Changing a nanobody at its interface with FliW

FliW is a bacterial flagellar assembly factor, and the version targeted here came from Campylobacterales. The site consisted mostly of loops, with an acidic stretch beside two phenylalanines and several other hydrophobic side chains.

The target sequence: MKLKIVSPILGFESVKEVHFSPIDDFFSRIENEPISFTLIRPERLRQYAFEIPLFYKDLLQAQSDEDLEVYTIITVYKPIEKSTVNFAAPVLINPKKGLLAQVMLDDTKYPEYGIREPIENYLGKED

The starting nanobody, numbered sequentially along the chain: EVQLVESGGGVVQPGGSLRLSCVASRIDSSLLYIAWYRQTPGNQRDWLATILGNGRTGYADSVKGRFTVSRDNAKNTVYLQMNSLRPEDTALYYCRDFLGDYWGQGTLVTVSS

Backbone model:
Amino acid sequence: MKLKIVSPILGFESVKEVHFSPIDDFFSRIENEPISFTLIRPERLRQYAFEIPLFYKDLLQAQSDEDLEVYTIITVYKPIEKSTVNFAAPVLINPKKGLLAQVMLDDTKYPEYGIREPIENYLGKED
Amino acid sequence: EVQLVESGGGVVQPGGSLRLSCVASRIDSSLLYIAWYRQTPGNQRDWLATILGNGRTGYADSVKGRFTVSRDNAKNTVYLQMNSLRPEDTALYYCRDFLGDYWGQGTLVTVSS
């Protein structure tokens, strides 16, 4: 599925479009060669909720929150258990409109959501 | 580097069962994410089941209720139990460590009468 980026991915502002591919119930990938990002649904890892700012809902052409899917970016490191999840900057996708935006959460409202949290803290734990 | 080795494939009659194994070659692999895929000739690999290090599982609709993924951390092994096998389940079966981008070599399952 082809997605237009309407709010840039931090550090990759020149990337305006990606191809989205689901992998399974947990992981997906977005890519525009040579750039690739691994996404995970954050609710699969932890309790995760935030109020979506109206500005981003307008950019994503969402009529309600149900139009949007929420993802977080994984940065893969070696060894694998050192890989990190960016819970502070979720990626929102409107699949009906083919739109993607990265949202920077207010750290005073959501201090519990870190930018580089080790994935092993969540994959090796039972909820 | 991690090598994954699948085993347990073979020939089985329709309605039969098989258990596939996926073993990591290195003990320091945490197996945080192992998924099973299958591939028929001329087609891309299809996702079947995933198990996370925290024990959570997910299944494709085509195999829900027939296939079960499980793990034995002491043996560094993930299993795929396949029940009520059908001729359309005939394929080459792979395990994958997605985070480390590792695939196994595949194990062949043939379901034929």

All structures and binding outcomes here were computed by a model, not observed in an experiment.

At the start, the nanobody's Y33 in CDR1 and T50 in CDR2 formed hydrogen bonds to FliW's D24, with framework residue W47 packed alongside. Also in CDR2, L52 and R56 lay against the target's F26, while F98 and L99 in CDR3 covered its F27. Each mutant was made from, and compared with, the best design so far, called the current lead.

The first mutant, L32→Q in CDR1, reduced predicted binding. The leucine had rested against FliW's E81 and L123, and with glutamine the model could not place the nanobody reliably. A polar amide may have been a poor substitute for that hydrophobic contact in this setting. The starting design remained the current lead.

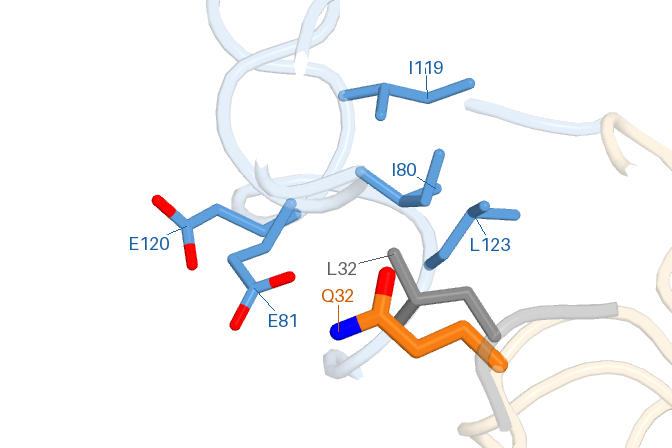
L32→Q overlaid on the earlier pose, with the old side chain gray, the new one orange, and target residues including E81 and L123 blue. The close-ups each come from a single predicted structure, whose polar contacts are dashed; the text goes by what most predictions agree on, which may be fewer bonds.

Predicted binding was also reduced by R96→Y in CDR3. The arginine had only grazed the target's I23, yet the mutant had no dependable binding position. So slight a contact did not explain the loss.

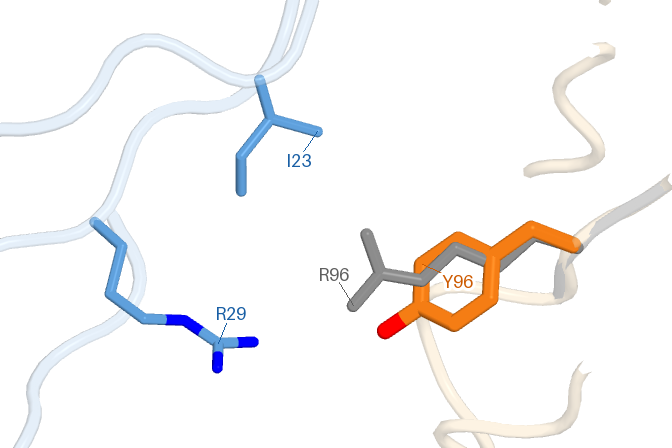
R96→Y overlaid on the earlier pose, near FliW's I23 and R29.

In CDR2, N54→Y reduced predicted binding. The asparagine had hydrogen-bonded to the backbone of FliW's Y122, paired its own backbone with that of L123, and touched K125. The mutant's placement was uncertain, perhaps because a rigid ring fitted badly so close to the target's main chain.

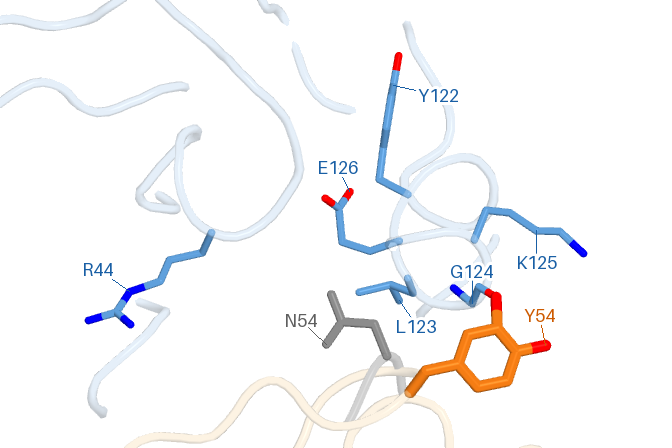
N54→Y beside FliW's R44 and the stretch from Y122 to E126.

With Y59→W in CDR2, predicted binding was essentially unchanged. Tyrosine had only brushed the target's D25, whereas tryptophan made a hydrogen bond to it through the backbone. Such a bond needs no particular side chain, and the larger ring apparently added little. The change was not kept.

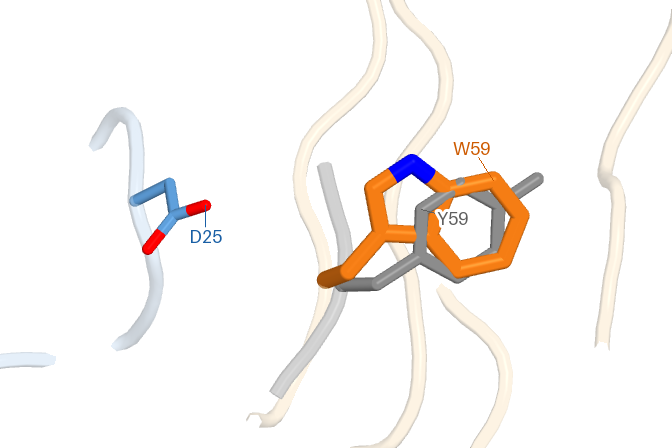
Y59→W next to FliW's D25.

The CDR1 pair S30→Y/Y33→M reduced predicted binding. S30 had scarcely reached FliW's E81, but Y33 had hydrogen-bonded to D24 and packed against F27. No convincing complex emerged. Methionine lacks both the hydroxyl and the ring, which made it a plausible cause, though the two changes were not tested separately.

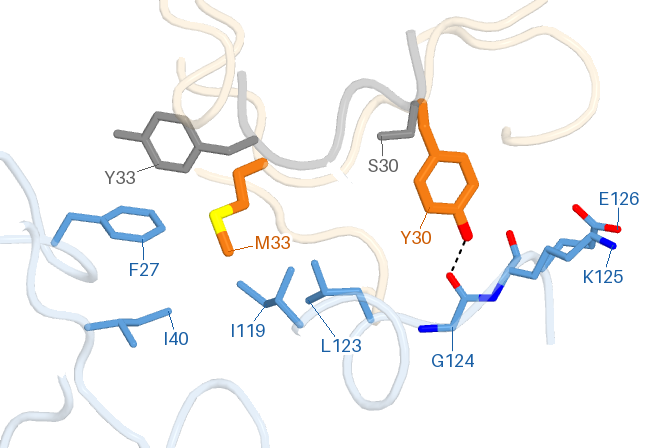
S30→Y/Y33→M with target residues including F27, I40 and L123.

L52→K in CDR2 lowered predicted binding too. Leucine had contacted two hydrophobic target residues, F26 and L123, and the lysine mutant found no clear docking position. Burying a charge between them was probably costly.

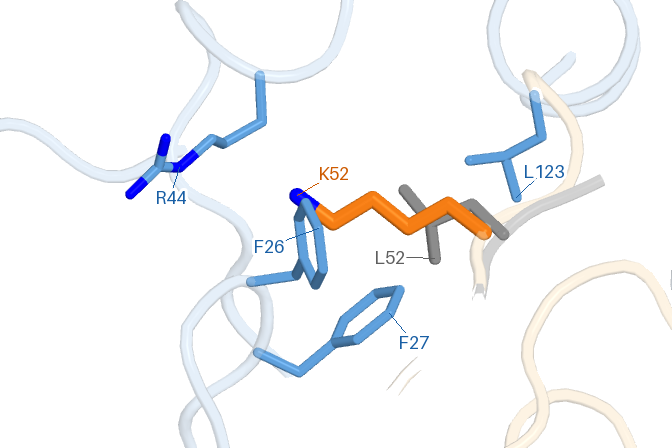
L52→K overlaid on the earlier pose, near FliW's F26, F27, R44 and L123.

For G53→E/F98→L, spanning CDR2 and CDR3, predicted binding was reduced. G53 had sat at the edge of FliW's L123 and G124, while F98 had covered I23, F27 and T38. The model was unsure how this mutant would sit. Crowding at the former glycine or loss of the aromatic surface could each have contributed.

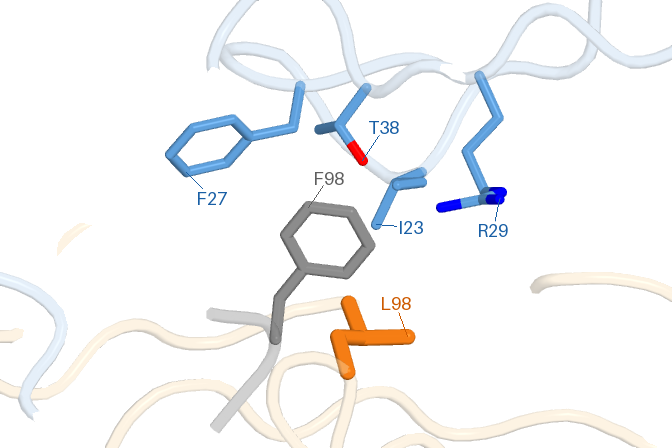
F98→L among FliW's I23, F27, R29 and T38.

Y33→F/L99→V, in CDR1 and CDR3, also reduced predicted binding. One change removed the hydroxyl available to the target's D24, and the other shortened a side chain that had reached F27 and I80. The resulting pose was unreliable, and either loss might have mattered. The starting design was still the current lead.

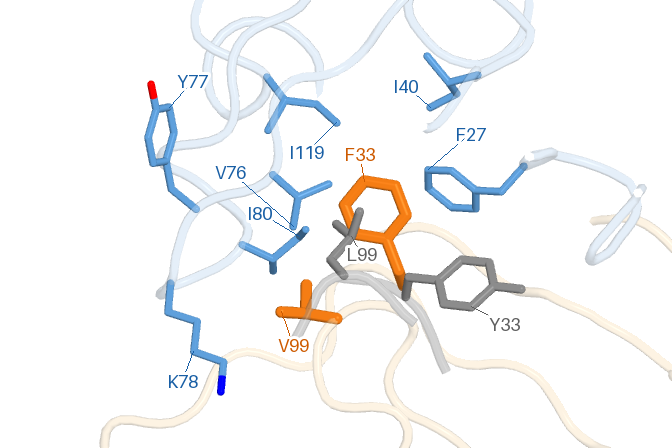
Y33→F/L99→V with target residues including F27, V76 and I80.

N54→E in CDR2 greatly improved predicted binding and became the current lead. Glutamate kept the backbone pairing and packing with FliW's L123, but gave up the asparagine's contacts with Y122 and K125. Elsewhere, the nanobody's S30 gained packing and a hydrogen bond with the target's E81, its L52 lost contact with L123, and its R71 came near the similarly charged K125. The glutamate formed no salt bridge, and these mixed contacts did not readily account for so large a gain.

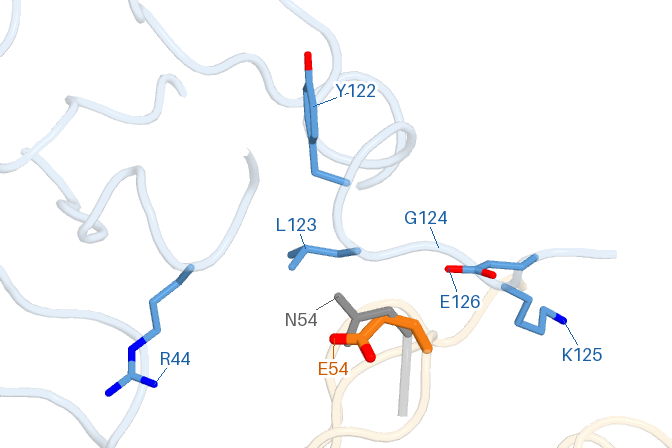
N54→E beside FliW's R44 and residues Y122 to E126.

Adding G55→R/Y59→F in CDR2 improved predicted binding by another large step, and both changes were carried forward. Glycine had made no steady contact, and arginine only skimmed FliW's E126. Position 59 had a backbone hydrogen bond to D25 both before and after.

The nanobody shifted, however. Its L52 regained the target's L123, and its R56 gained hydrogen bonds to the backbones of L45 and Y122. In exchange, its S30 and L32 stopped packing against E81 and E120 respectively, and its G53 lost a backbone bond to L123. The benefit may have come from this new seating, though it could not be assigned to either change alone.

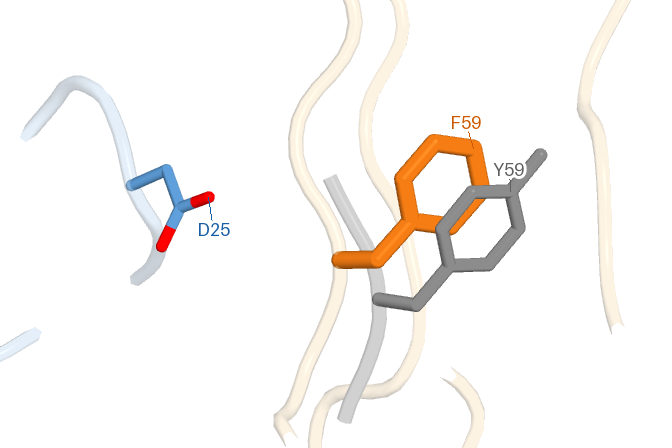
Y59→F next to FliW's D25.

With L32→Q/R55→N, in CDR1 and CDR2, predicted binding improved, making this mutant the current lead. Glutamine lay against FliW's E81 as leucine had. Asparagine did more than the loosely touching arginine, packing against the target's K125 and hydrogen-bonding to the backbone of E126. The nanobody's E54 also picked up its backbone pairing with L123 again.

L32→Q alone had been unfavorable in the starting design, where the leucine also touched the target's L123. By now that hydrophobic contact was absent, which may have made a polar residue easier to accept. Whether glutamine helped or was merely tolerated remained open.

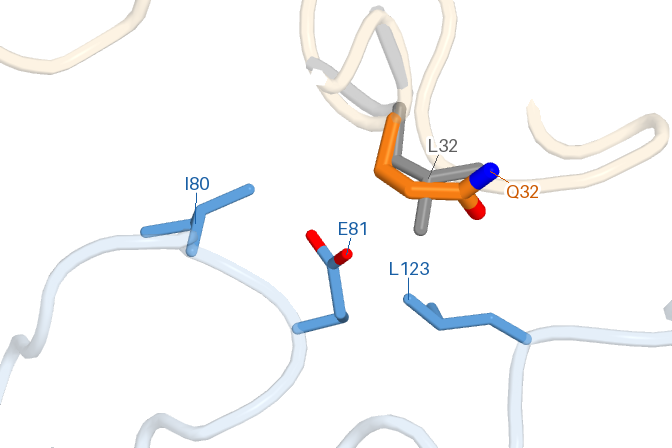
L32→Q near FliW's I80, E81 and L123.

S30→D/N55→L, in the same two loops, reduced predicted binding and was dropped. Serine's hydrogen bond to FliW's E81 gave way to two negative charges close together. Leucine lost the asparagine's hold on K125 and the E126 backbone, making only glancing contact with E126 and D127. Both the repulsion and the lost bonds were plausible costs.

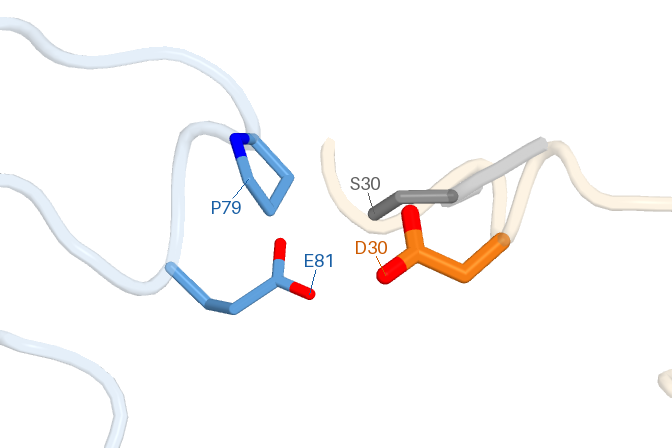
S30→D near FliW's P79 and E81.

The CDR2 pair E54→K/F59→Y left predicted binding about the same, so the current lead stayed. Lysine preserved the backbone bond to FliW's L123 and the packing against G124, and added a salt bridge to E126. Tyrosine kept the backbone bond to D25, and the nanobody's R56 gained contact with D127. Unless the two changes offset each other, the sign of the charge at position 54 mattered little.

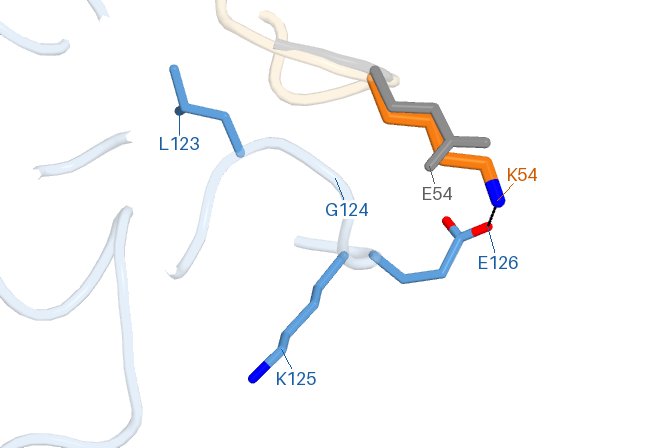
E54→K beside FliW's L123, G124, K125 and E126.

The reversal E54→N sharply reduced predicted binding. Glutamate had lain along the target's L123 and G124, but with asparagine the model no longer settled on a trustworthy complex. This single change showed that position 54 still mattered after the later additions.

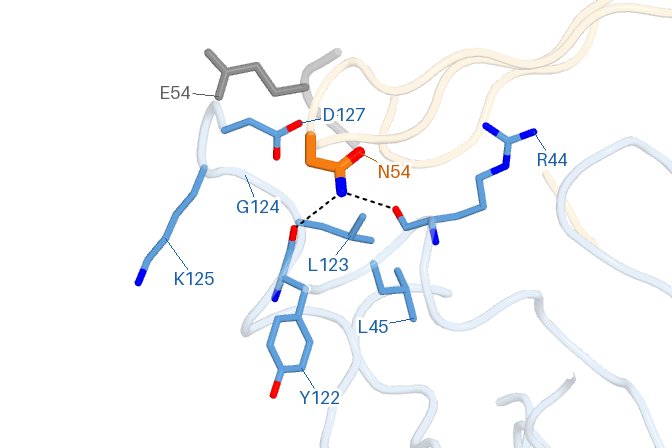
E54→N with target residues including R44, Y122, L123 and K125.

After E54→Q, predicted binding was roughly unchanged, and glutamate was retained. Glutamine kept the backbone bond to FliW's L123 and packed against K125 instead of G124. The nanobody's N55 gained packing with E126, while its L99 lost K78. Since glutamine is asparagine with one more methylene, length and flexibility seemed more important here than charge.

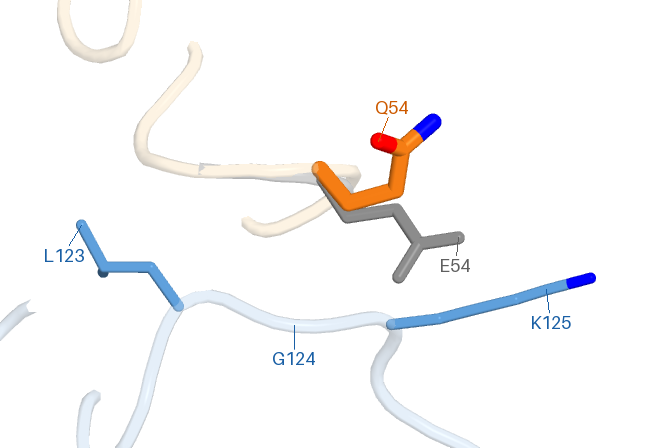
E54→Q beside FliW's L123, G124 and K125.

T50→Y/T57→Y in CDR2 brought a large reduction in predicted binding. T50 had hydrogen-bonded to the target's D24 and nestled against F26, while T57 had bonded to R44 through its backbone. The mutant could not be positioned with confidence. Two bulky rings may have overfilled a close-fitting surface, although one could have been enough.

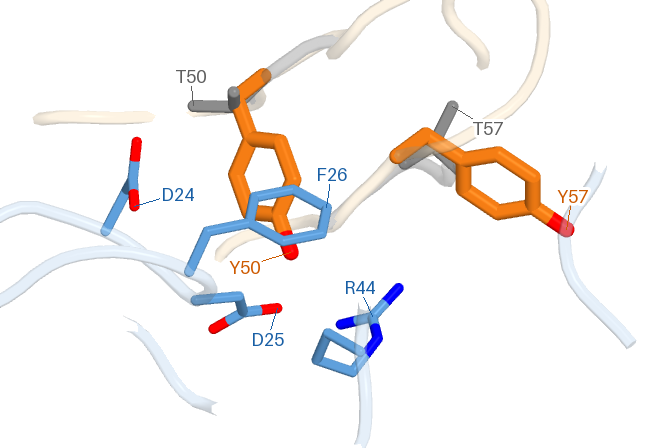
T50→Y/T57→Y overlaid on the earlier pose, near FliW's D24, D25, F26 and R44.

Predicted binding was greatly reduced by E54→D/F98→V, in CDR2 and CDR3. E54 had contacted FliW's L123 and G124, and F98 had spread across I23, F27, T38, V76 and I80. No well-defined pose remained. Aspartate is short like asparagine, and valine cannot span the same patch as a phenyl ring, so either could have been responsible.

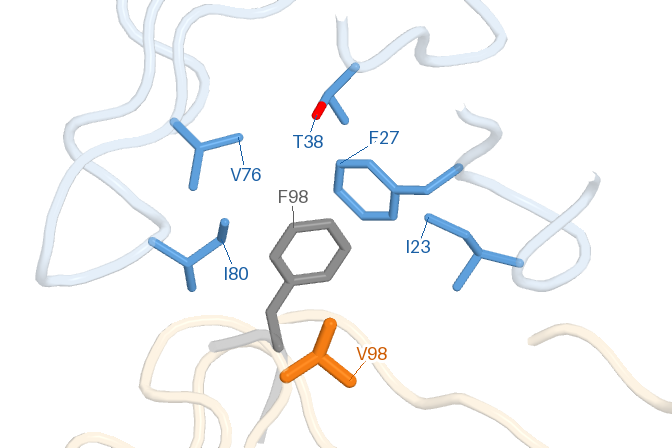
F98→V overlaid on the earlier pose, among FliW's I23, F27, T38, V76 and I80.

The best design overall therefore carried L32→Q/N54→E/G55→N/Y59→F. Its predicted binding was greatly improved over the start, and its interface was modelled with confidence.

The final sequence: EVQLVESGGGVVQPGGSLRLSCVASRIDSSLQYIAWYRQTPGNQRDWLATILGENRTGFADSVKGRFTVSRDNAKNTVYLQMNSLRPEDTALYYCRDFLGDYWGQGTLVTVSS

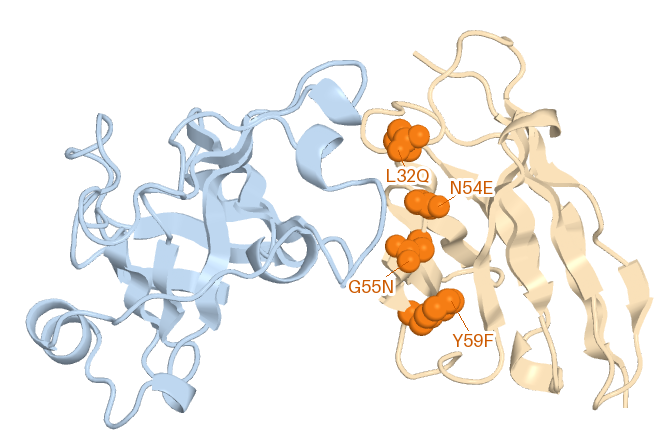
The final complex, with FliW pale blue, the nanobody pale orange, and side chains that differ from the start as orange spheres.

Taken together, the predictions favored a binder that covered FliW's hydrophobic residues and hydrogen-bonded to the loops around them. The nanobody's L52 suited the target's F26 and L123, while an aromatic F98, with L99 beside it, suited the patch around F27 and V76. Hydroxyl-bearing Y33 and T50 met the target's D24, with W47 alongside, and S30 met E81. R56 reached backbone groups on two separate stretches of the target. Support for several of these preferences came only from contacts or paired changes.

Along FliW's L123 to E126 loop, the predictions favored a longer, flexible polar residue at binder position 54: glutamate or glutamine, and probably lysine. Asparagine and tyrosine fared poorly there, although asparagine fitted well next door at 55. Position 59 accepted different aromatic rings, and glutamine at 32 depended on its surroundings. The predictions argued against a lysine at 52 and, less directly, against an acid at 30, losing the tyrosine at 33, adding bulk at 50 and 57, or shrinking F98.